Tuning an antibody against a clostridial DUF1659 protein

Our target is a DUF1659 domain-containing protein from Clostridium, possibly just one domain of it: MPAETSLVSKSLILEIENGTKSSGEILYRKKTFSGLNPNATPEDLLVVAKAIKAVLADNTGRFLESDLSELIEV

Our starting antibody Fv, numbered sequentially along each chain, is: VH: QVQLVQSGAEVKKPGSSVKVSCKASGGTFSNYAFSWVRQAPGQGLEWMGGIDGYNGTTNYAQKFQGRVTITADESTSTAYMELSSLRSEDTAVYYCARSSPLLGYLSFWGQGTLVTVSS VL: DIVMTQSPDSLAVSLGERATINCKSSQSLLNSQFGLNSLAWYQQKPGQPPKLLIYWAFARASGVPDRFSGSGSGTDFTLTISSLQAEDVAVYYCQQYYSLPYTFGQGTKVEIK

This is the structural model for those sequences.
């Protein structure tokens, strides 16, 4: 049976430094900004991520995108 | 290179309509929203409304509700604004501007279209 | 509708001196999801379209000189030109993009004294 996906929403995820292990490895927690317009481009998400980073006290790690899609029988 | 090129100046009589075009280049039309902002001579900026380039959803400032119609044609990457029942106080420069649908600030502006309404 | 009020309506500043423009919104512009204020500043020179200077209240748009800075949060915002240049003679507008309809301040004209 044929199936497709239809993008419903996007989430922006910032990795935020959250201490270090005794080994020196940096620990990260994730802060998720969900329910974003599915039309948001990677460039738009980076603009927001960099603006949030600029006002955060903690250093950040990666900026991640998470996509939510609907499965549709066609 | 982002560019918004608008149609040329128009002279209109009261009671008529005007339709201004805005051709966008640089990027994918459906990734953006397009706003129309006007400026009467010597006056400030006034947001009229906008359209989402992906799904065609429109929003209008209440002042223009019922007189303005904003449309888009993805195949030509062109947004349109039509203002009806023109009055002399509608004499203004009309700008189109592009934003991200996530970000509401207006990053790129067209050159403006002077619409003069006179008897 | 969110009312945006700028002050002063005009100001004259000597070359190399600081120019300060204030913008006040009728309600908070803080986007609680992002923790960012939905406030932009534009520069408009005679005969030209507006040009984006600042977004999120503080972030400079690409190509904007670092003498332009934005600050403030909630309802009170400031655009500062640290050392006014001749090419900075223009009208400056704040704009909220917190909610539809988007609205602009009335503008502040900056001139050389």

Nothing here has been tested at the bench; every structure and every effect on binding is a model's prediction.

We begin with heavy-chain S30E + L102Y. Ser30 only grazes the target's Asn39, while Leu102, in CDR-H3, rests against the target's Ala40, Asp44 and Val48. This variant is expected to bind more weakly than the starting design, which remains our incumbent. Glu30 finds no lasting partner, and Tyr102 lies against the target's Leu36, Asn37 and Ala40, leaving Val48 to heavy-chain Leu103. The ring may fit less well than leucine, though either mutation could be responsible.

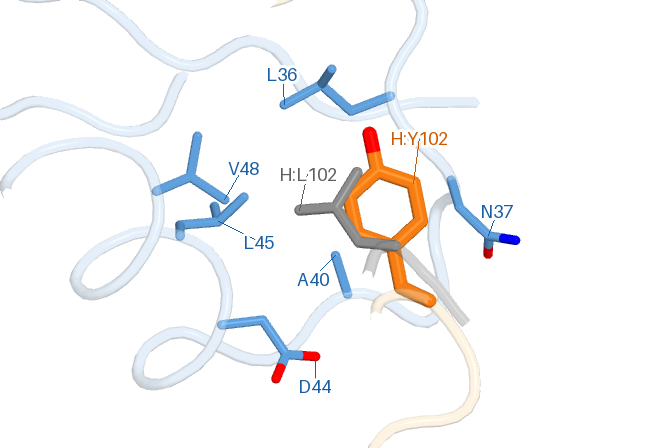
Heavy-chain L102Y near target Leu36, Asn37, Ala40, Asp44 and Val48, with the old side chain gray, the new one orange and target residues blue. Each close-up shows one of several predicted models, with close polar atoms joined by dashes; the text goes by what most predictions agree on, which may be fewer bonds.

Round two combines heavy-chain S30T + S100H with light-chain W56M. Besides Ser30, we are changing Ser100, which hydrogen-bonds to the target's Asp44, and Trp56, which leans on its Ala51. In our computational screen, the combination is predicted to weaken binding. Thr30 and Met56 touch what their predecessors did, while His100 bonds to the backbone of Asp44 and reaches Val47. Heavy-chain Leu102 and Leu103 both lose Asp44, so the larger histidine may be displacing its own loop.

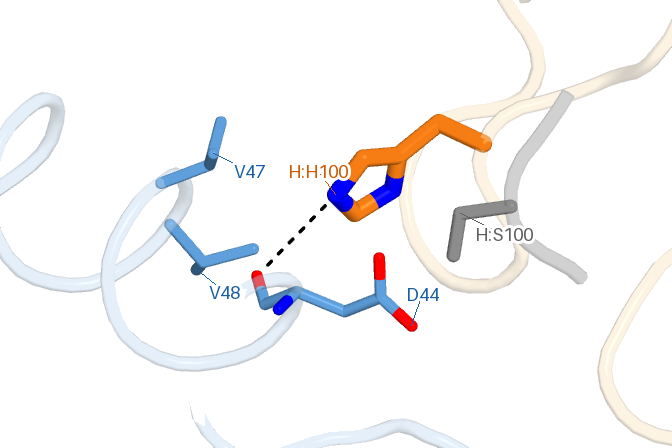
Heavy-chain S100H beside target Asp44, Val47 and Val48.

Round three pairs heavy-chain A33D with light-chain Y98H. Neither Ala33, in CDR-H1, nor Tyr98, in CDR-L3, is in steady contact with the target. The predicted verdict is an improvement, and this pair becomes the incumbent. The new residues make no steady contact either, so the contacts do not explain the gain, and we cannot say which mutation earns it.

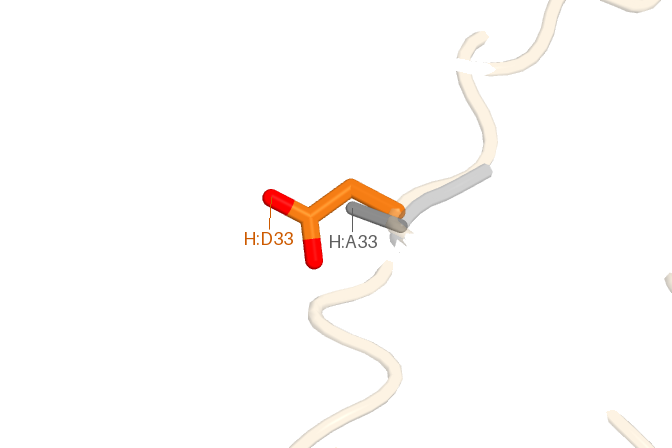
Heavy-chain A33D, with no target residue near enough to be drawn.

Round four is light-chain Q33M. This CDR-L1 glutamine forms a hydrogen bond with the backbone of the target's Ser34. As modelled, the mutation likely makes the antibody a looser binder than the incumbent. Met33 merely brushes the target's Phe33, Ser34 and Leu36, although heavy-chain Pro101 gains contact with Asn37. Methionine has about the reach of glutamine without the amide, so the missing hydrogen bond is the natural suspect.

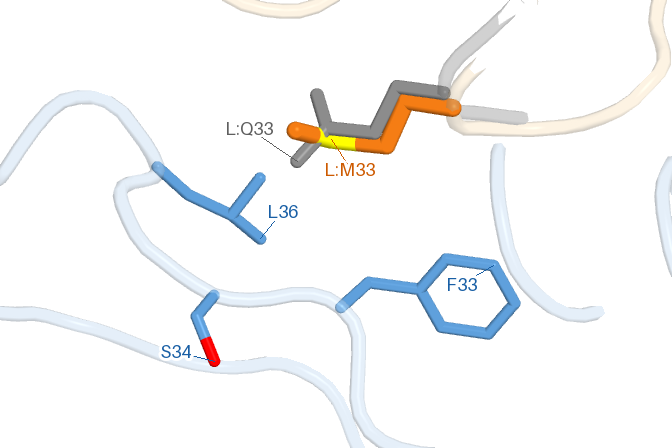
Light-chain Q33M beside target Phe33, Ser34 and Leu36.

In round five, heavy-chain Y54G removes a CDR-H2 ring that sits against the target's Asn39. The variant is expected to bind on par with the incumbent, and we keep the tyrosine. Gly54 has no steady contact at all. Apparently, then, the ring contributes little at this stage.

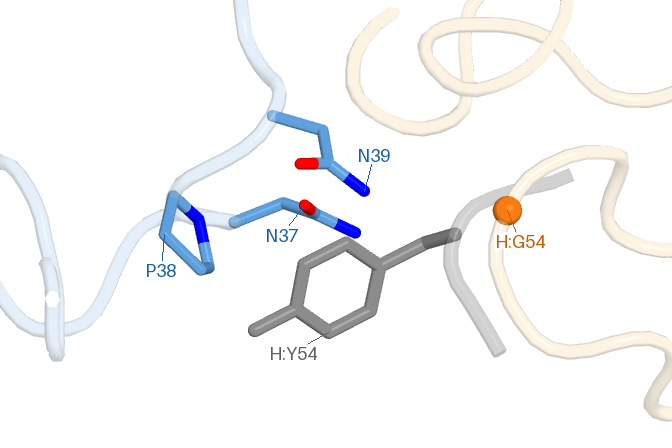
Heavy-chain Y54G near target Asn37, Pro38 and Asn39.

Round six tries heavy-chain Y54R + S100T, replacing the ring on the target's Asn39 and the serine bonded to its Asp44. In our screen, the pair is predicted to weaken binding. Yet Arg54 keeps the contact with Asn39 and adds a hydrogen bond, and Thr100 keeps its bond while also pressing against Asp44. These contacts do not account for the loss. Notice that an extra hydrogen bond is no guarantee of a better design.

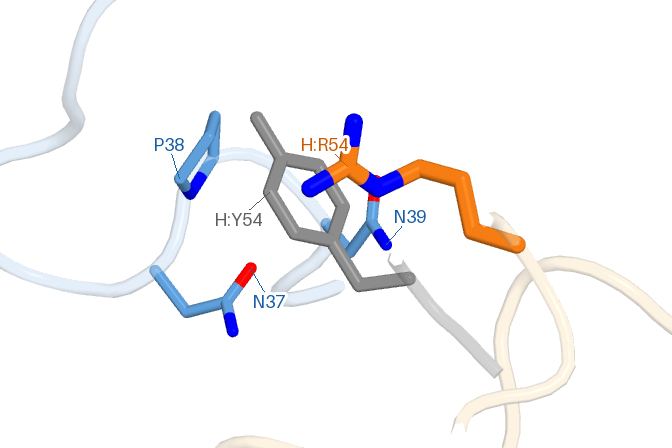
Heavy-chain Y54R near target Asn37, Pro38 and Asn39.

Round seven joins heavy-chain L103I to light-chain F58W. Leu103 touches the target's Asp44 and Val47, and Phe58, in CDR-L2, covers Ala51, Ala54 and Val55 farther along the helix. In summary, the prediction is a setback. Ile103 only skims Val47 and Val48, heavy-chain Ser100 and Pro101 pick up contacts, and Trp58 covers the same residues as before. The bigger ring finds no new partner, and the branched isoleucine may sit awkwardly, but we cannot separate the two.

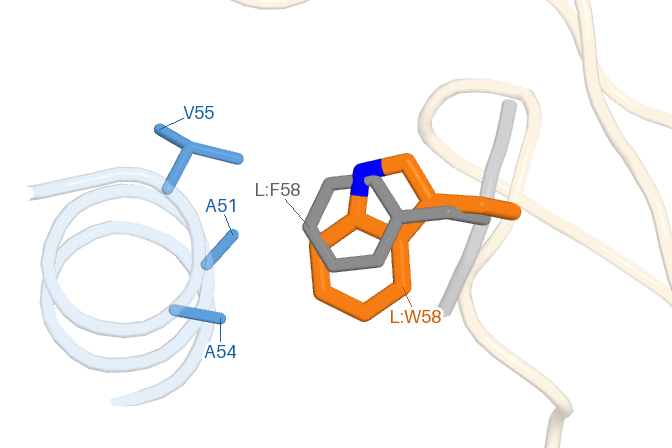
Light-chain F58W against target Ala51, Ala54 and Val55.

Round eight is light-chain F34L. This CDR-L1 phenylalanine nestles among the target's Phe33, Leu36, Val48 and Ile52. The mutation is predicted to make the antibody a far looser binder. The model cannot place the complex reliably, so we have no new contacts to read. Leucine is hydrophobic too, which suggests that greasiness alone is insufficient and that this patch depends on the size and flat shape of the ring.

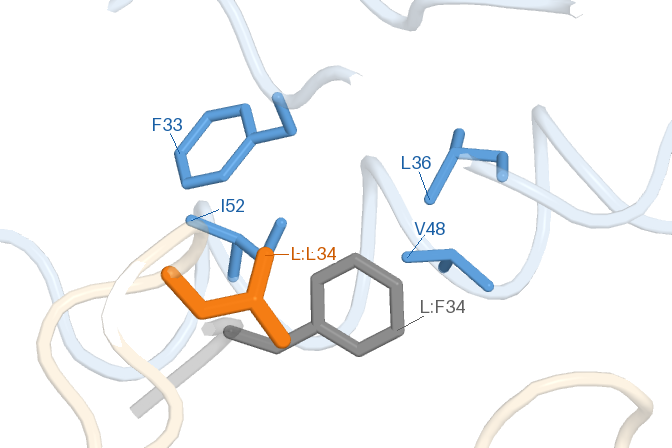
Light-chain F34L among target Phe33, Leu36, Val48 and Ile52.

Round nine brings heavy-chain P101N together with light-chain L36W. Pro101 just reaches the target's Asn37, while the light-chain leucine lies on its Ala51, Ile52 and Val55. This variant is expected to bind far more weakly than the incumbent, and again the binding geometry is uncertain. Tryptophan may be too large for that spot on the helix, or losing proline may loosen CDR-H3.

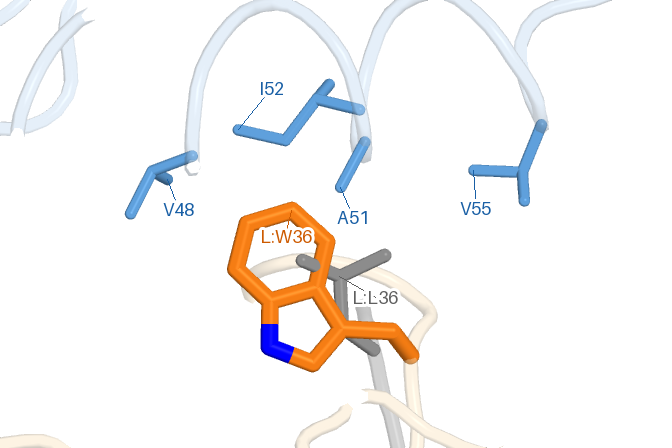
Light-chain L36W, laid onto the earlier design's pose, near target Val48, Ala51, Ile52 and Val55.

Round ten makes heavy-chain Y54S + L102T and light-chain G35S. Tyr54 rests on the target's Asn39, and Gly35 grazes its Val55. Leu102, in the incumbent, is surrounded by the target's Leu36, Ala40, Asp44, Leu45 and Val48. In the screen, these mutations are predicted to weaken binding greatly, with no trustworthy arrangement of the complex. Since Tyr54 could be removed earlier without cost, suspicion falls on the other two mutations. Threonine is short and polar for a largely hydrophobic niche, and the glycine may permit a backbone shape that CDR-L1 needs.

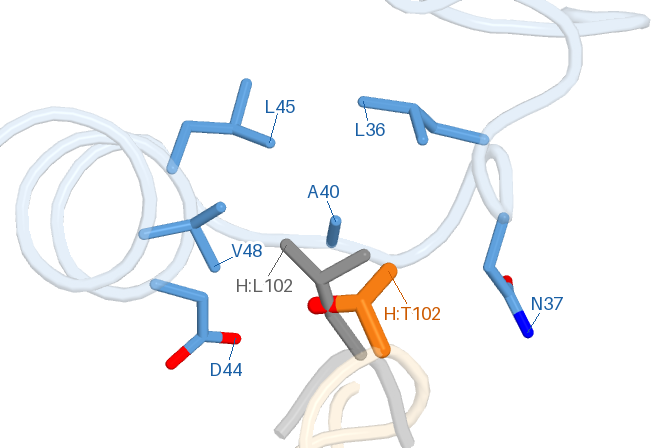
Heavy-chain L102T among target Leu36, Asn37, Ala40, Asp44, Leu45 and Val48.

Round eleven is heavy-chain L103G, deleting the side chain that touches the target's Asp44 and Val47. The computed result is an improvement, and we have a new incumbent. Gly103 makes no steady contact, but its neighbors gain: Ser100 settles against Asp44, and Pro101 against the target's Asn37 and Ala40. Similar neighboring contacts appeared in the losing variant with Ile103, so they cannot be the whole story. Perhaps glycine relieves crowding or backbone strain that leucine and isoleucine both impose.

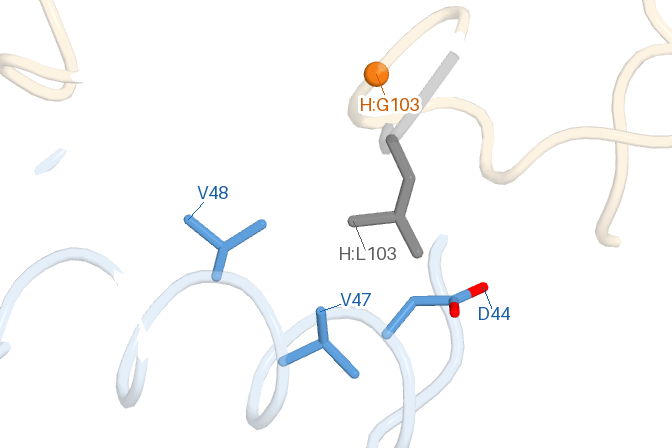
Heavy-chain L103G near target Asp44, Val47 and Val48.

Round twelve is heavy-chain S100V, at the serine now nestled against the target's Asp44. As modelled, this likely gives a looser binder than the incumbent. Val100 still touches Asp44, but heavy-chain Pro101 loses the target's Ala40. Valine offers a carboxylate no hydroxyl, and it is bulkier. As the histidine and threonine variants also fared worse, albeit alongside other mutations, small size may be the common requirement.

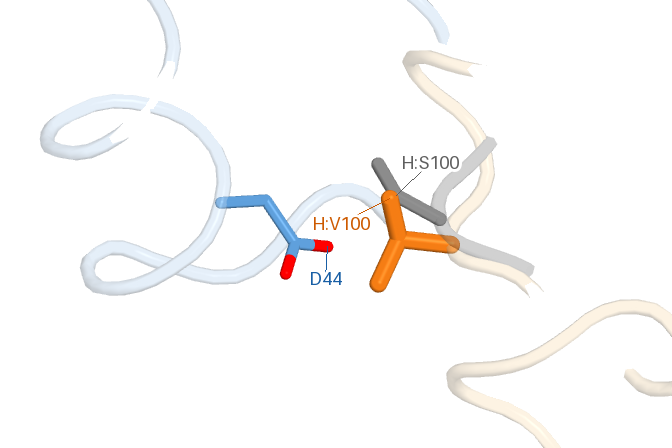
Heavy-chain S100V beside target Asp44.

Round thirteen pairs heavy-chain S107A with light-chain A59V, two positions with no steady hold on the target. The variant is predicted to show weaker binding than the incumbent. Ala107 stays out of contact, Val59 brushes the target's Ala51, and light-chain Trp56 loses its contact with that alanine. The valine may be nudging the tryptophan aside, although an indirect effect of Ala107 is also possible.

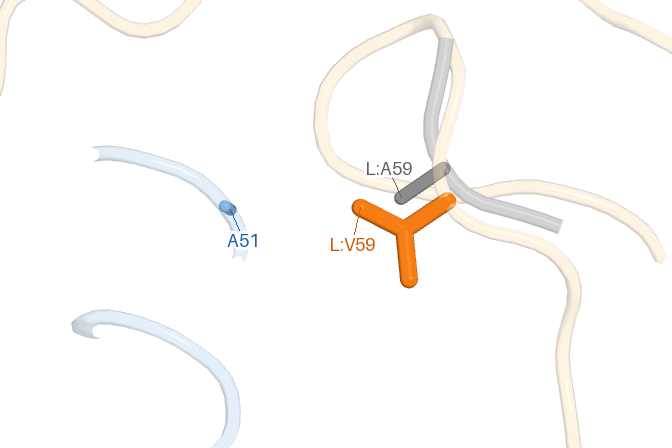
Light-chain A59V beside target Ala51.

Round fourteen combines heavy-chain G53L with light-chain Y55G + A59V. Of the old residues, only the framework Tyr55 has a steady contact, with the target's Val47. In our screen, the combination is predicted to strengthen binding, and all three mutations enter the incumbent. Gly55 gives up that contact, Val59 lightly touches Val47 and Ala51, and light-chain Trp56 moves from Ala51 to Val48. In CDR-H2, Leu53 grazes the target's Asn39, Asp52 gains a hydrogen bond to Asn37, and Tyr54 reaches Pro38.

So A59V has now appeared in both a loss and a gain. Removing the tyrosine may make room for CDR-L2 to settle, or the benefit may come from CDR-H2; no variant isolates the cause.

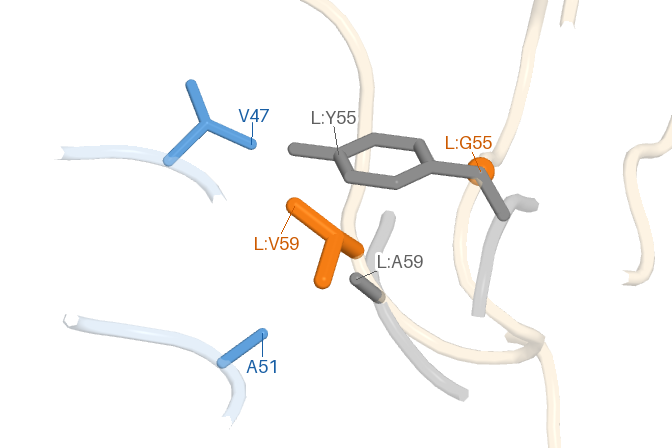
Light-chain Y55G + A59V near target Val47 and Ala51.

Round fifteen is light-chain F34W, returning to the ring among the target's Phe33, Leu36, Val48 and Ile52. The predicted verdict is a setback. Trp34 touches the same residues, so the identity of its partners does not explain the loss. With the smaller leucine far worse and the larger tryptophan also worse, we can infer a site closely matched to phenylalanine.

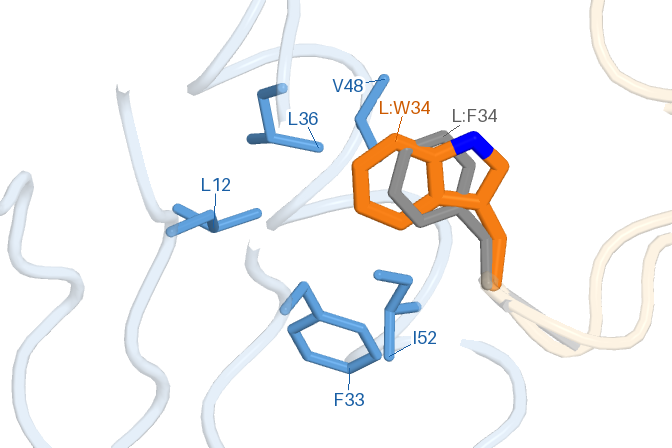
Light-chain F34W among target Leu12, Phe33, Leu36, Val48 and Ile52.

Round sixteen is heavy-chain Y54F, where the tyrosine now lies on the target's Pro38 and Asn39. The antibody is predicted to be neither tighter nor looser, and the incumbent stays. Phe54 preserves both contacts, suggesting that the hydroxyl does little.

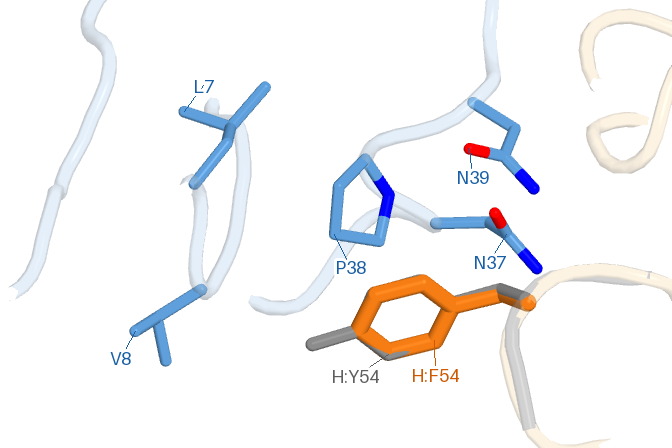
Heavy-chain Y54F near target Asn37, Pro38 and Asn39.

Round seventeen makes light-chain Q33V + L36M + F58M. Gln33 bonds to the target's Ser34 backbone, Leu36 now rests on its Ala51 and Ile52, and Phe58 spans Ala51, Ala54 and Val55. This variant is expected to bind far more weakly. Val33 cannot make the hydrogen bond, Met36 keeps both partners, and Met58 loses Ala54, though light-chain Val59 closes on Ala51. The lost bond echoes Q33M, and two flexible methionines may add to the cost.

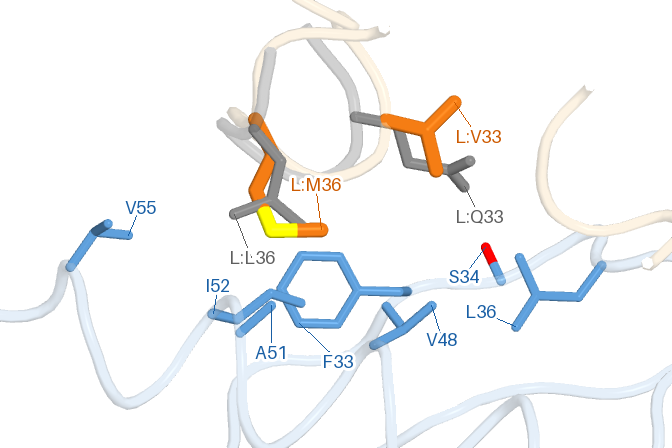
Light-chain L36M + Q33V near target Phe33, Ser34, Leu36, Ala51 and Ile52.

Round eighteen is heavy-chain Y54F + P101I + L102F. Tyr54 touches the target's Pro38 and Asn39, Pro101 its Asn37, Asn39 and Ala40, and Leu102 fills the niche between Leu36 and the helix. In the screen, the trio is predicted to weaken binding sharply. Phe54 adds Asn37 and Phe102 keeps leucine's partners, but Ile101 loses Ala40. Heavy-chain Asp52 also loses its bond to Asn37, and Ser100 no longer presses on Asp44. Y54F alone was neutral, so the likelier cause is a CDR-H3 distorted by the missing proline, the larger ring, or both.

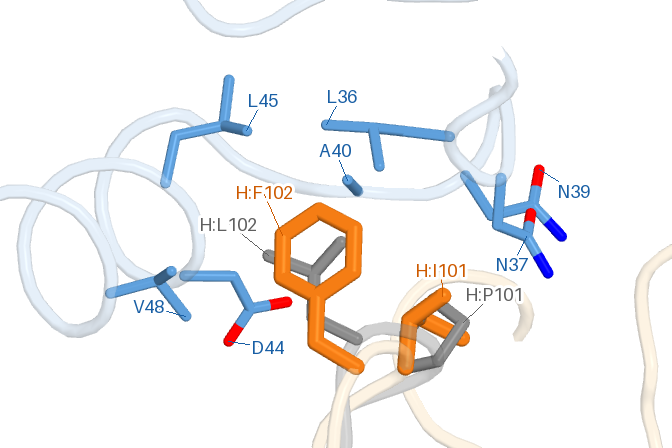
Heavy-chain L102F + P101I near target Leu36, Asn37, Asn39, Ala40, Asp44, Leu45 and Val48.

Our best design is therefore the one from round fourteen, carrying heavy-chain A33D + G53L + L103G and light-chain Y55G + A59V + Y98H. It is predicted to bind far better than the starting antibody, with a confidently modelled interface.

Its sequence is: VH: QVQLVQSGAEVKKPGSSVKVSCKASGGTFSNYDFSWVRQAPGQGLEWMGGIDLYNGTTNYAQKFQGRVTITADESTSTAYMELSSLRSEDTAVYYCARSSPLGGYLSFWGQGTLVTVSS VL: DIVMTQSPDSLAVSLGERATINCKSSQSLLNSQFGLNSLAWYQQKPGQPPKLLIGWAFVRASGVPDRFSGSGSGTDFTLTISSLQAEDVAVYYCQQYHSLPYTFGQGTKVEIK

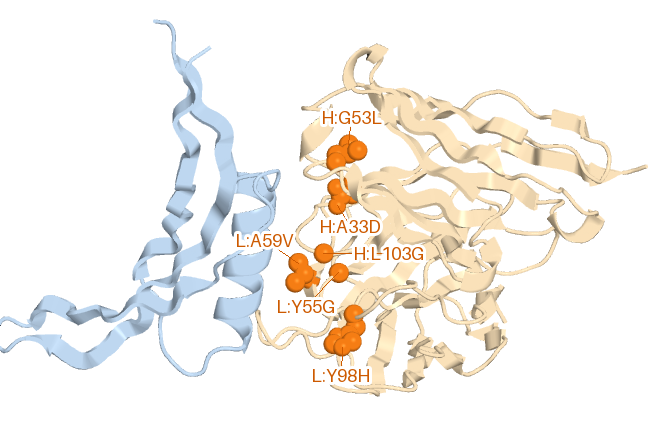
The final complex, with the target pale blue, the antibody pale orange and side chains that differ from the start as orange spheres.

So what does this target want? The predictions favor well-fitted hydrophobic side chains along its helix and the neighboring Phe33 and Leu36. The clearest case is light-chain Phe34, where neither leucine nor tryptophan matches it. Heavy-chain Leu102 and light-chain Leu36 and Phe58 also appear to carry the interface, although they were only ever changed alongside other residues.

Around that core, the predictions favor light-chain Gln33 for its bond to the target's Ser34 backbone, and a small heavy-chain Ser100 at the target's Asp44. On the target's Asn37 to Ala40 loop, they support keeping heavy-chain Pro101 and the bond from Asp52, while heavy-chain position 54 is more forgiving. Near the target's Val47, they favor less bulk: glycine at heavy-chain 103 and, less certainly, at light-chain 55. Avoid enlarging side chains that already fit, and avoid trading those polar partners for hydrophobic ones.